# Designing a minibinder against an EfeO-type cupredoxin-like domain

A tyrosine stands out at this binding site, offering both an aromatic ring for packing and a hydroxyl for hydrogen bonding. It belongs to the target, an EfeO-type cupredoxin-like domain-containing protein from a Chthonomonadales bacterium. All structures and outcomes here are computed, and none is measured.

Target sequence: MARDSVTVTALAASGGVAEPAGTTIAPANGATIPAGGSTRRLIIRVTNTHGADHAVVVKAGANPPAFRQGLGDLSITVPATSGVRYLTLESARFVQADGAIWLDFETGMTGKVMAFQLPDGV

Starting binder, 87 residues: GAREIREWIRENKDDILSSDSGSLEEAFERLRRRIRRKYKKFNVRFLQAGDNAFVVVRDDDDDDDFVILPLEIIEKENGKYSLEFIN

Structure prediction before any mutation:
């Protein structure tokens, strides 16, 4: 079973860009964000449109230094109905072997995932 | 560095945020000025994707030392704007 891919939308230094449509959350699949091995310039937006609060988990990667520090997954709660959370990741521990970031979603969650990237030079 | 800026913003957000501005550009400029009053050496940039807005605060001395803070843009009925930080 393959994770749903999230388009990374590049932000512009000026003038703004259109809001992306986002990737529909499917808890059976989870999501993969093609971060290219780096999290420093990445912003993740998650919305929850379901009637209950739901957890979203950023999965720990296979990077040995991160595992040596004993750090694992990051779980956040996105409130019911109109909840919105932005995530910025300050650790390489979340980078998967293929350079992606993986998200898992609690069963029953509905909503969207978006990803944005800061432009170079910002 | 940037972690200190995030903590300062969290502790002082009511004092930092402009209550009303005549335009979105003015609201951004007021926020920039308040951040720079505290941290004169820092670069402050604003980025948008539709309703998604972000302020990026970077230490000019360290390209890797920056913080990204999501913003909510609130357009009031009188046509004025305010900003709120989103956690």
């Amino acid at each position: 079973m393959a994770r749903d891919s999230v388009t990374v939308t590049a932000l512009a230094a000026s003038g703004g860009v259109a809001e992306p449509a986002g990737t529909t959350i499917a808890p059976a699949n989870g999501a993969t964000i093609p971060a290219g091995g780096s999290t420093r310039r990445l912003i993740i937006r998650v919305t929850n449109t379901h009637g209950a609060d739901h957890a979203v988990v950023v999965k720990a990667g296979a990077n040995p230094p991160a595992f040596r520090q004993g750090l694992g997954d990051l779980s956040i709660t996105v409130p019911a109905t109109s909840g919105v959370r932005y995530l910025t990741l300050e650790s390489a521990r979340f980078v998967q072997a293929d350079g992606a970031i993986w998200l898992d979603f609690e069963t029953g969650m509905t909503g969207k995932v978006m990803a944005f990237q800061l432009p170079d030079g910002v | 560095g940037a972690r200190e800026i995030r903590e300062w913003i969290r502790e002082n957000k009511d004092d930092i945020l402009s209550s009303d501005s005549g335009s979105l550009e003015e609201a951004f400029e007021r926020l920039r000025r308040r951040i720079r009053r505290k941290y004169k050496k820092f670069n402050v940039r604003f980025l948008q994707a539709g309703d998604n807005a972000f302020v990026v605060v970077r230490d000019d001395d360290d390209d890797d030392d920056f913080v990204i803070l999501p913003l909510e843009i609130i357009e009031k009925e009188n046509g004025k704007y305010s900003l709120e930080f989103i956690n």

The binder meets the target mainly through three strands and nearby loops, and the tyrosine is target Y86. Each trial mutates the running best, initially the starting binder.

## 1. V55A

Consider V55A, at a position in the binder's second strand with no steady target contact. Relative to the running best, predicted affinity is raised.

Alanine makes no steady contact either, and binder R58 stops packing against target V122. The contacts do not explain the gain. V55A is carried forward.

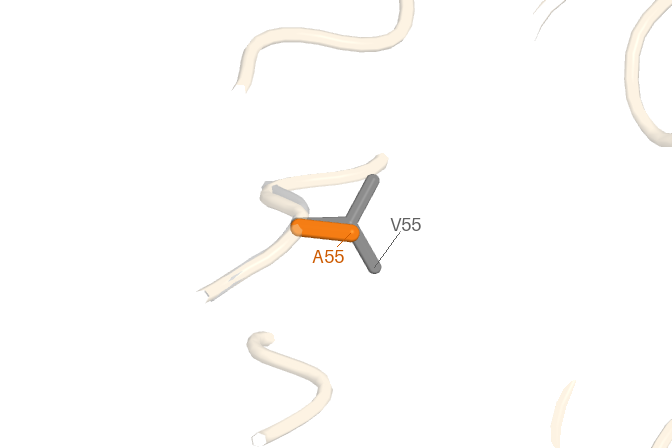
V55A, with the old side chain gray and the new one orange; target residues, blue in these close-ups, are too distant to appear. These views use one predicted model apiece and draw its polar contacts as dashes; only those that persist from model to model count as bonds in the text.

## 2. A49G

Binder A49, in the first strand, packs against target F116. Predicted binding strength for the A49G variant seems far lower than for the running best.

Glycine only grazes target V17, and binder D51 and N52 lose their hydrogen bonds to target E19. Removing the methyl group probably leaves a gap over F116 and loosens the strand. A49 stays.

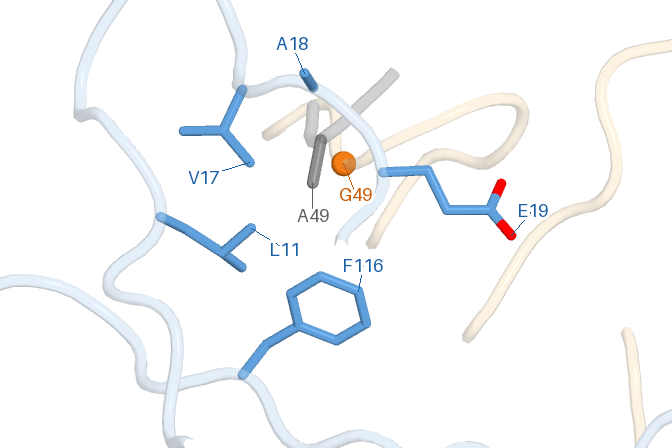
A49G beside target L11, V17, A18, E19 and F116.

## 3. A49K and D64S

Binder A49 rests on target F116, while the backbone of loop residue D64 hydrogen-bonds to target R40. The A49K/D64S variant's predicted affinity decreases sharply.

No reliable pose emerges. A long, charged lysine may not fit where a methyl group sat, though the effect of D64S cannot be separated. Both are dropped.

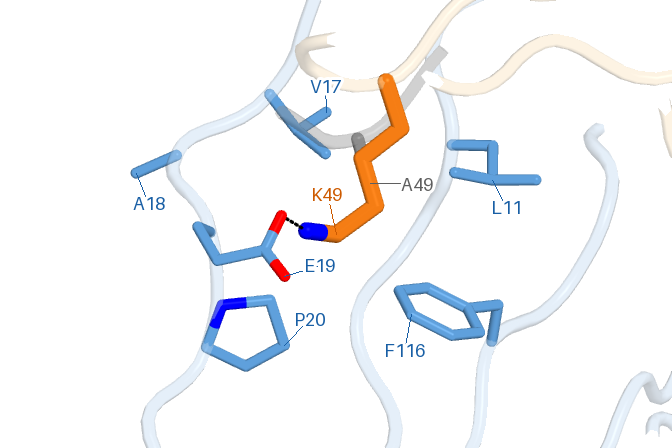
A49K near target L11, V17, E19 and F116.

## 4. L47I and A49P

In the binder's first strand, L47 lies against target L11, A13 and V122, and A49 against F116. The L47I/A49P variant's affinity is estimated to be far lower than that of the running best.

The model cannot place this binder with confidence. Proline lacks a backbone NH and could distort the strand that pairs with target V17; isoleucine's branching may also matter. Neither is kept.

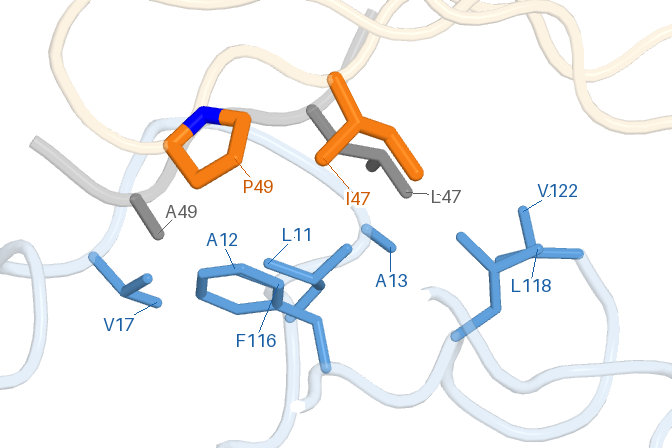
L47I and A49P among target L11, A13, V17, F116 and V122.

## 5. I86Q

Consider I86Q, near the binder's C-terminus, where isoleucine packs against target Y86. Predicted affinity is neither clearly raised nor lowered.

Glutamine also lies against the tyrosine, and binder N87 gains a backbone hydrogen bond to it. This position apparently tolerates a polar side chain that preserves the packing. The running best is unchanged.

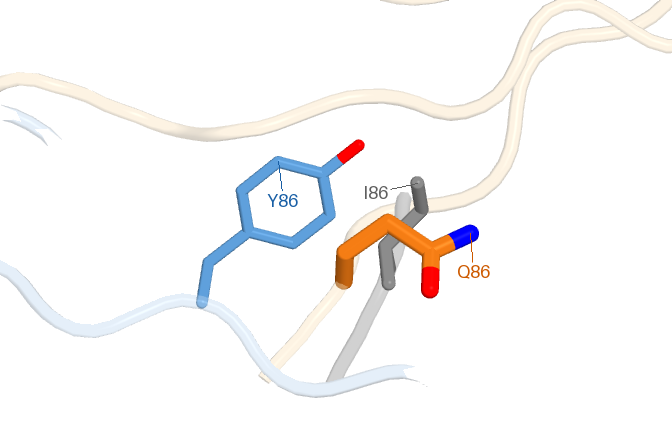
I86Q next to target Y86.

## 6. L47P and F54M

Binder L47 touches target L11, A13 and V122, while F54, in the second strand, nestles among target L11, I43, Y86 and F116. Predicted binding strength for the L47P/F54M variant seems much lower than for the running best.

The pose is uncertain. Proline may disrupt the first strand, and flexible methionine may fill the hydrophobic patch less well than a ring. Either could be responsible, and both are discarded.

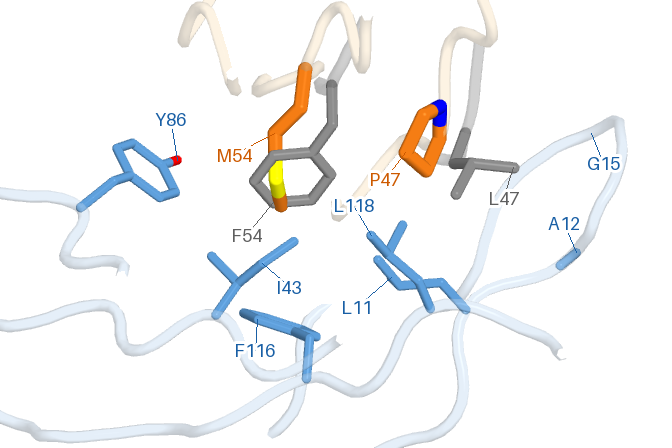
F54M and L47P with target L11, I43, Y86, F116 and L118.

## 7. L47F

Here binder L47, which contacts target L11, A13 and V122, becomes phenylalanine. The variant's predicted affinity is roughly maintained.

The ring keeps target L11 and exchanges the other partners for A12, L118 and P119. This nonpolar surface seems roomy enough for a larger residue, without rewarding it. Leucine stays.

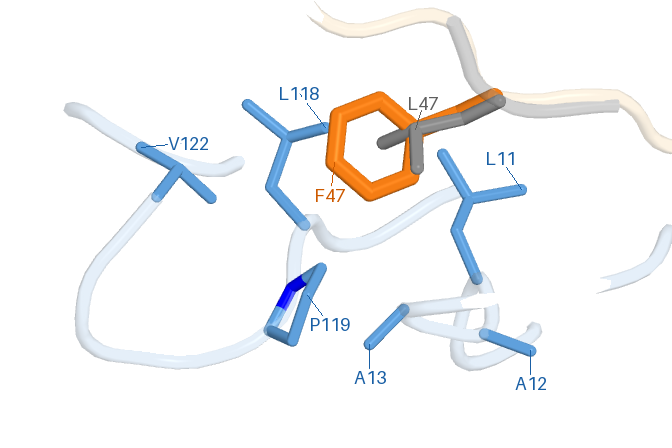
L47F among target L11, A12, A13, L118, P119 and V122.

## 8. E72K and I86M

Binder E72, in the third strand, has no steady target contact, and I86 rests on target Y86. The E72K/I86M variant's affinity is estimated to be higher than that of the running best.

Methionine keeps Y86 and also reaches target V84, while binder D64 gains a salt bridge to target R40. K72 makes no steady contact. Methionine's longer reach plausibly helps, but the charge reversal could contribute too. Both are carried forward.

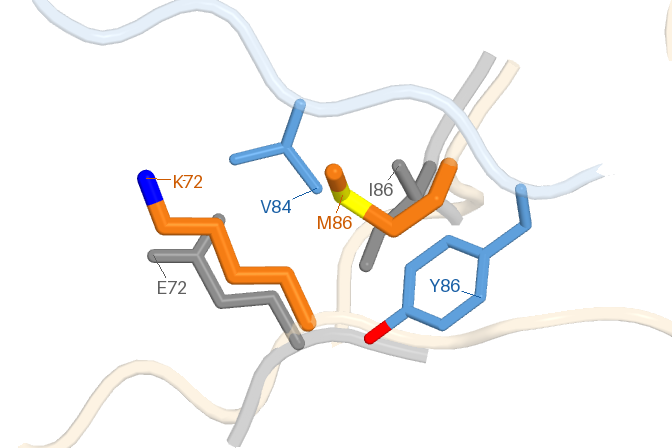
I86M and E72K, with target V84 and Y86.

## 9. F66L and M86I

Consider F66L with M86I. Binder F66, in the third strand, packs against target R40 and L118, and M86 against target V84 and Y86. Predicted affinity is greatly lowered.

Leucine retains only L118, isoleucine only Y86, and binder D64 loses its backbone hydrogen bond to R40. An aromatic face may suit the arginine better than leucine does, but the simultaneous reversal of I86M clouds the attribution. Neither is adopted.

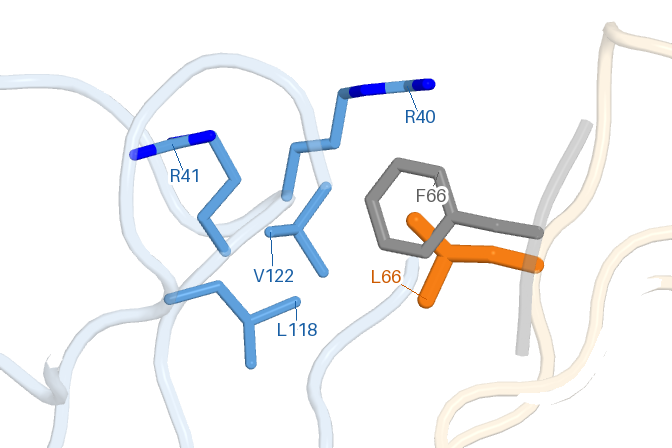
F66L near target R40, R41, L118 and V122.

## 10. G50V

Binder G50, in the loop after the first strand, forms a backbone hydrogen bond with target V17. Predicted binding strength for G50V seems lower than for the running best.

Valine preserves that bond and adds packing against target E19 and R45, while binder D51 loses its backbone bond to E19. A branched, nonpolar side chain may strain this turn or sit poorly beside charged groups. Glycine remains.

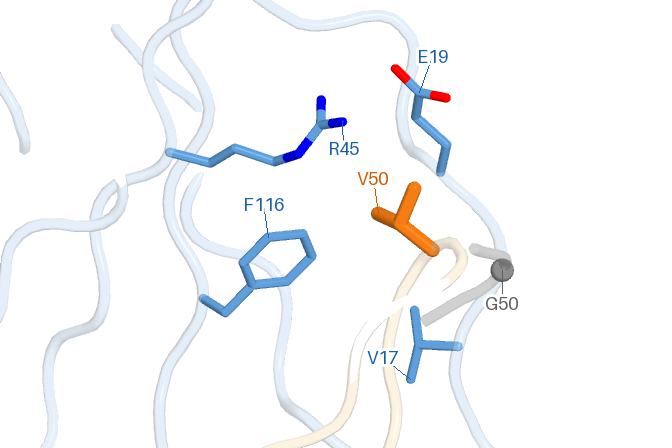
G50V with target V17, E19, R45 and F116.

## 11. Q48F and N52M

Binder Q48 pairs with target V17 through its backbone. N52, in the second strand, hydrogen-bonds to target E19, R45 and Y86 and touches F116. The Q48F/N52M variant's predicted affinity is about maintained.

F48 keeps the backbone bond, which needs no particular side chain. M52 packs against target E19, R45, M114 and F116, perhaps compensating for the lost hydrogen bonds. The running best stands.

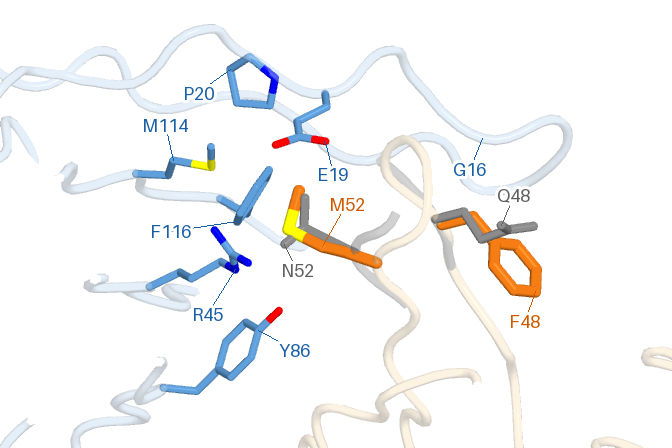
N52M and Q48F near target E19, R45, Y86, M114 and F116.

## 12. R3K and A49S

Binder R3, in the first helix, has no steady target contact, and A49 sits on target F116. The R3K/A49S variant's affinity is estimated to be close to that of the running best.

K3 touches target E90. Serine keeps the F116 contact and hydrogen-bonds to the backbone of target A18. Taken with the glycine, lysine and proline variants, this suggests that position 49 suits a small side chain on an ordinary backbone. Neither mutation is retained.

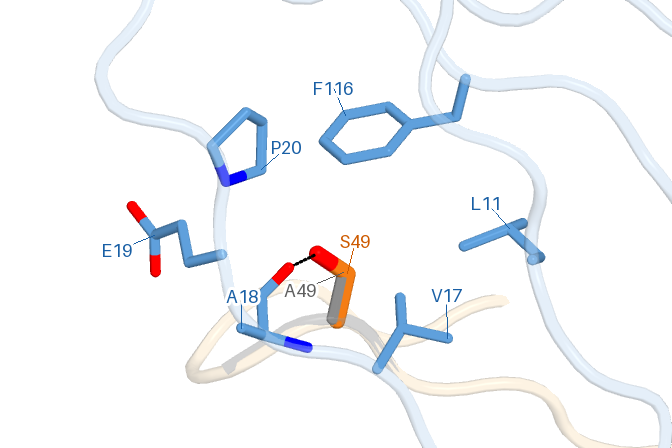
A49S beside target V17, A18, E19 and F116.

## 13. R45Y and F66D

Consider R45Y with F66D. Binder R45, in the first strand, leans on target V122, and F66 on target R40 and L118. Predicted affinity is lowered substantially.

Tyrosine still contacts V122, but aspartate hardly reaches L118 and no longer packs against R40. Binder Q48 shifts its backbone bond from target V17 to A12. Losing the ring at position 66 is a plausible cause, although R45Y is not tested alone. Both are dropped.

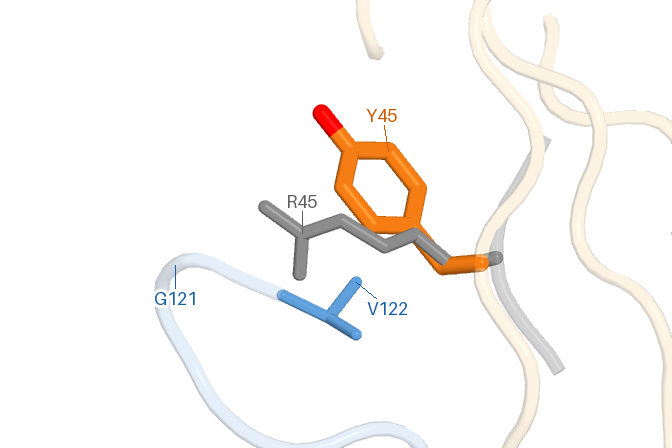
R45Y next to target G121 and V122.

## 14. F42L and N52T

Binder F42, in the first strand, makes no steady target contact, whereas N52 bonds to target E19, R45 and Y86 and touches F116. Predicted binding strength for F42L/N52T seems lower than for the running best.

L42 remains out of contact, and threonine only brushes E19 and Y86. It appears to supply neither asparagine's hydrogen bonds nor methionine's packing, though F42L might also affect the binder's fold. Neither is kept.

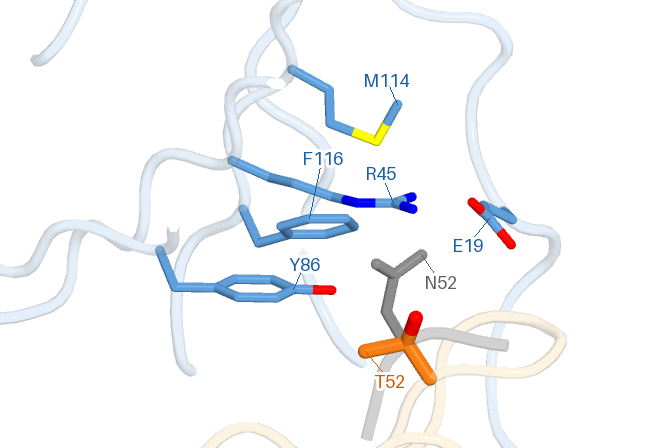
N52T among target E19, R45, Y86, M114 and F116.

## 15. V56I and F66E

Binder V56, in the second strand, packs against target L118 and V122, and F66 against target R40 and L118. The V56I/F66E variant's predicted affinity decreases greatly.

Isoleucine keeps only L118. Glutamate forms a salt bridge with target R41 but gives up the ring's packing. Every replacement of F66 accompanies a large predicted loss, pointing to the ring's importance, though each comes with a second mutation. The running best is unchanged.

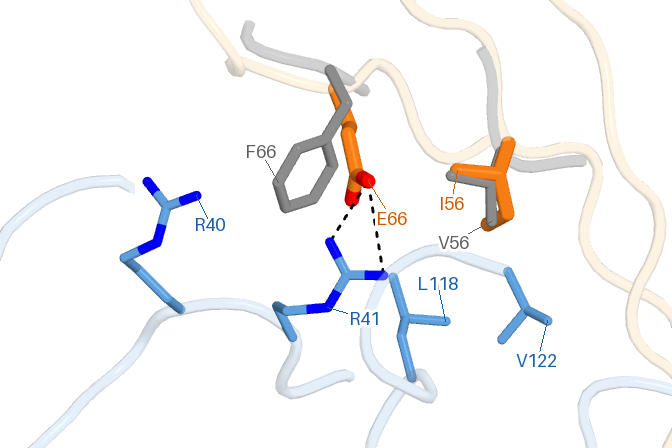
V56I and F66E with target R40, R41, L118 and V122.

## 16. L69V and N87Q

Binder L69, in the third strand, has no steady target contact. The terminal N87 packs against target R85 and Y86 and hydrogen-bonds to the Y86 backbone. The L69V/N87Q variant's affinity is estimated to be higher than that of the running best.

Glutamine packs against and hydrogen-bonds to R85, and pairs backbone to backbone with Y86. V69 makes no steady contact. The longer amide may anchor the tail better, but the pair shares the credit. Both are carried forward.

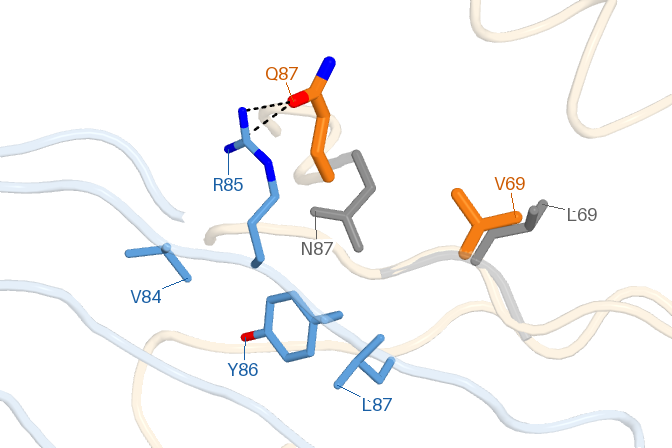
N87Q and L69V, with target V84, R85, Y86 and L87.

## What the predictions favor

The best design overall comes from trial 16 and carries V55A, L69V, E72K, I86M and N87Q. It is predicted to bind far better than the starting binder, with a confidently modelled interface.

Final binder: GAREIREWIRENKDDILSSDSGSLEEAFERLRRRIRRKYKKFNVRFLQAGDNAFAVVRDDDDDDDFVIVPLKIIEKENGKYSLEFMQ

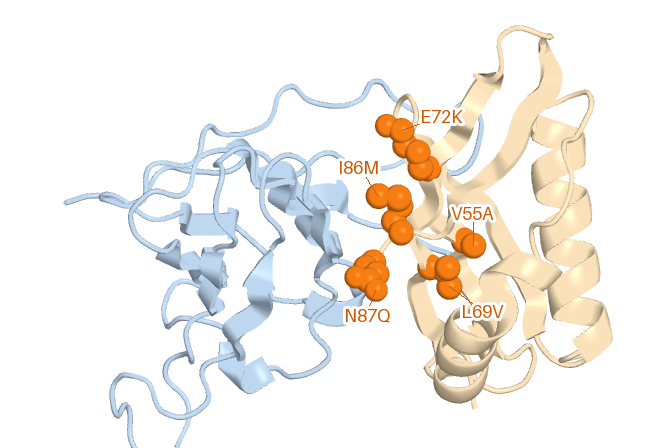
The final complex, with the target pale blue, the binder pale orange and side chains that differ from the start as orange spheres.

The predictions favor keeping a hydrophobic center: binder F54 among target L11, I43, Y86 and F116, flanked by binder V56, I68 and P70. Leucine or phenylalanine suits binder position 47, and phenylalanine appears preferred at 66, against target R40.

Along target V17, the models favor backbone pairing from binder positions 48 and 50, with alanine or serine at 49 and glycine at 50. Position 52 appears to need enough reach to hydrogen-bond or pack near target E19, as asparagine and methionine do. At the tail, the favored design uses M86 and Q87 to engage target V84, R85 and Y86.

The predictions argue against glycine at binder position 49 and valine at 50. With less certainty, since these come in paired mutations, they also disfavor proline in the first strand, lysine at 49, threonine at 52, methionine at 54, and leucine or an acidic residue at 66.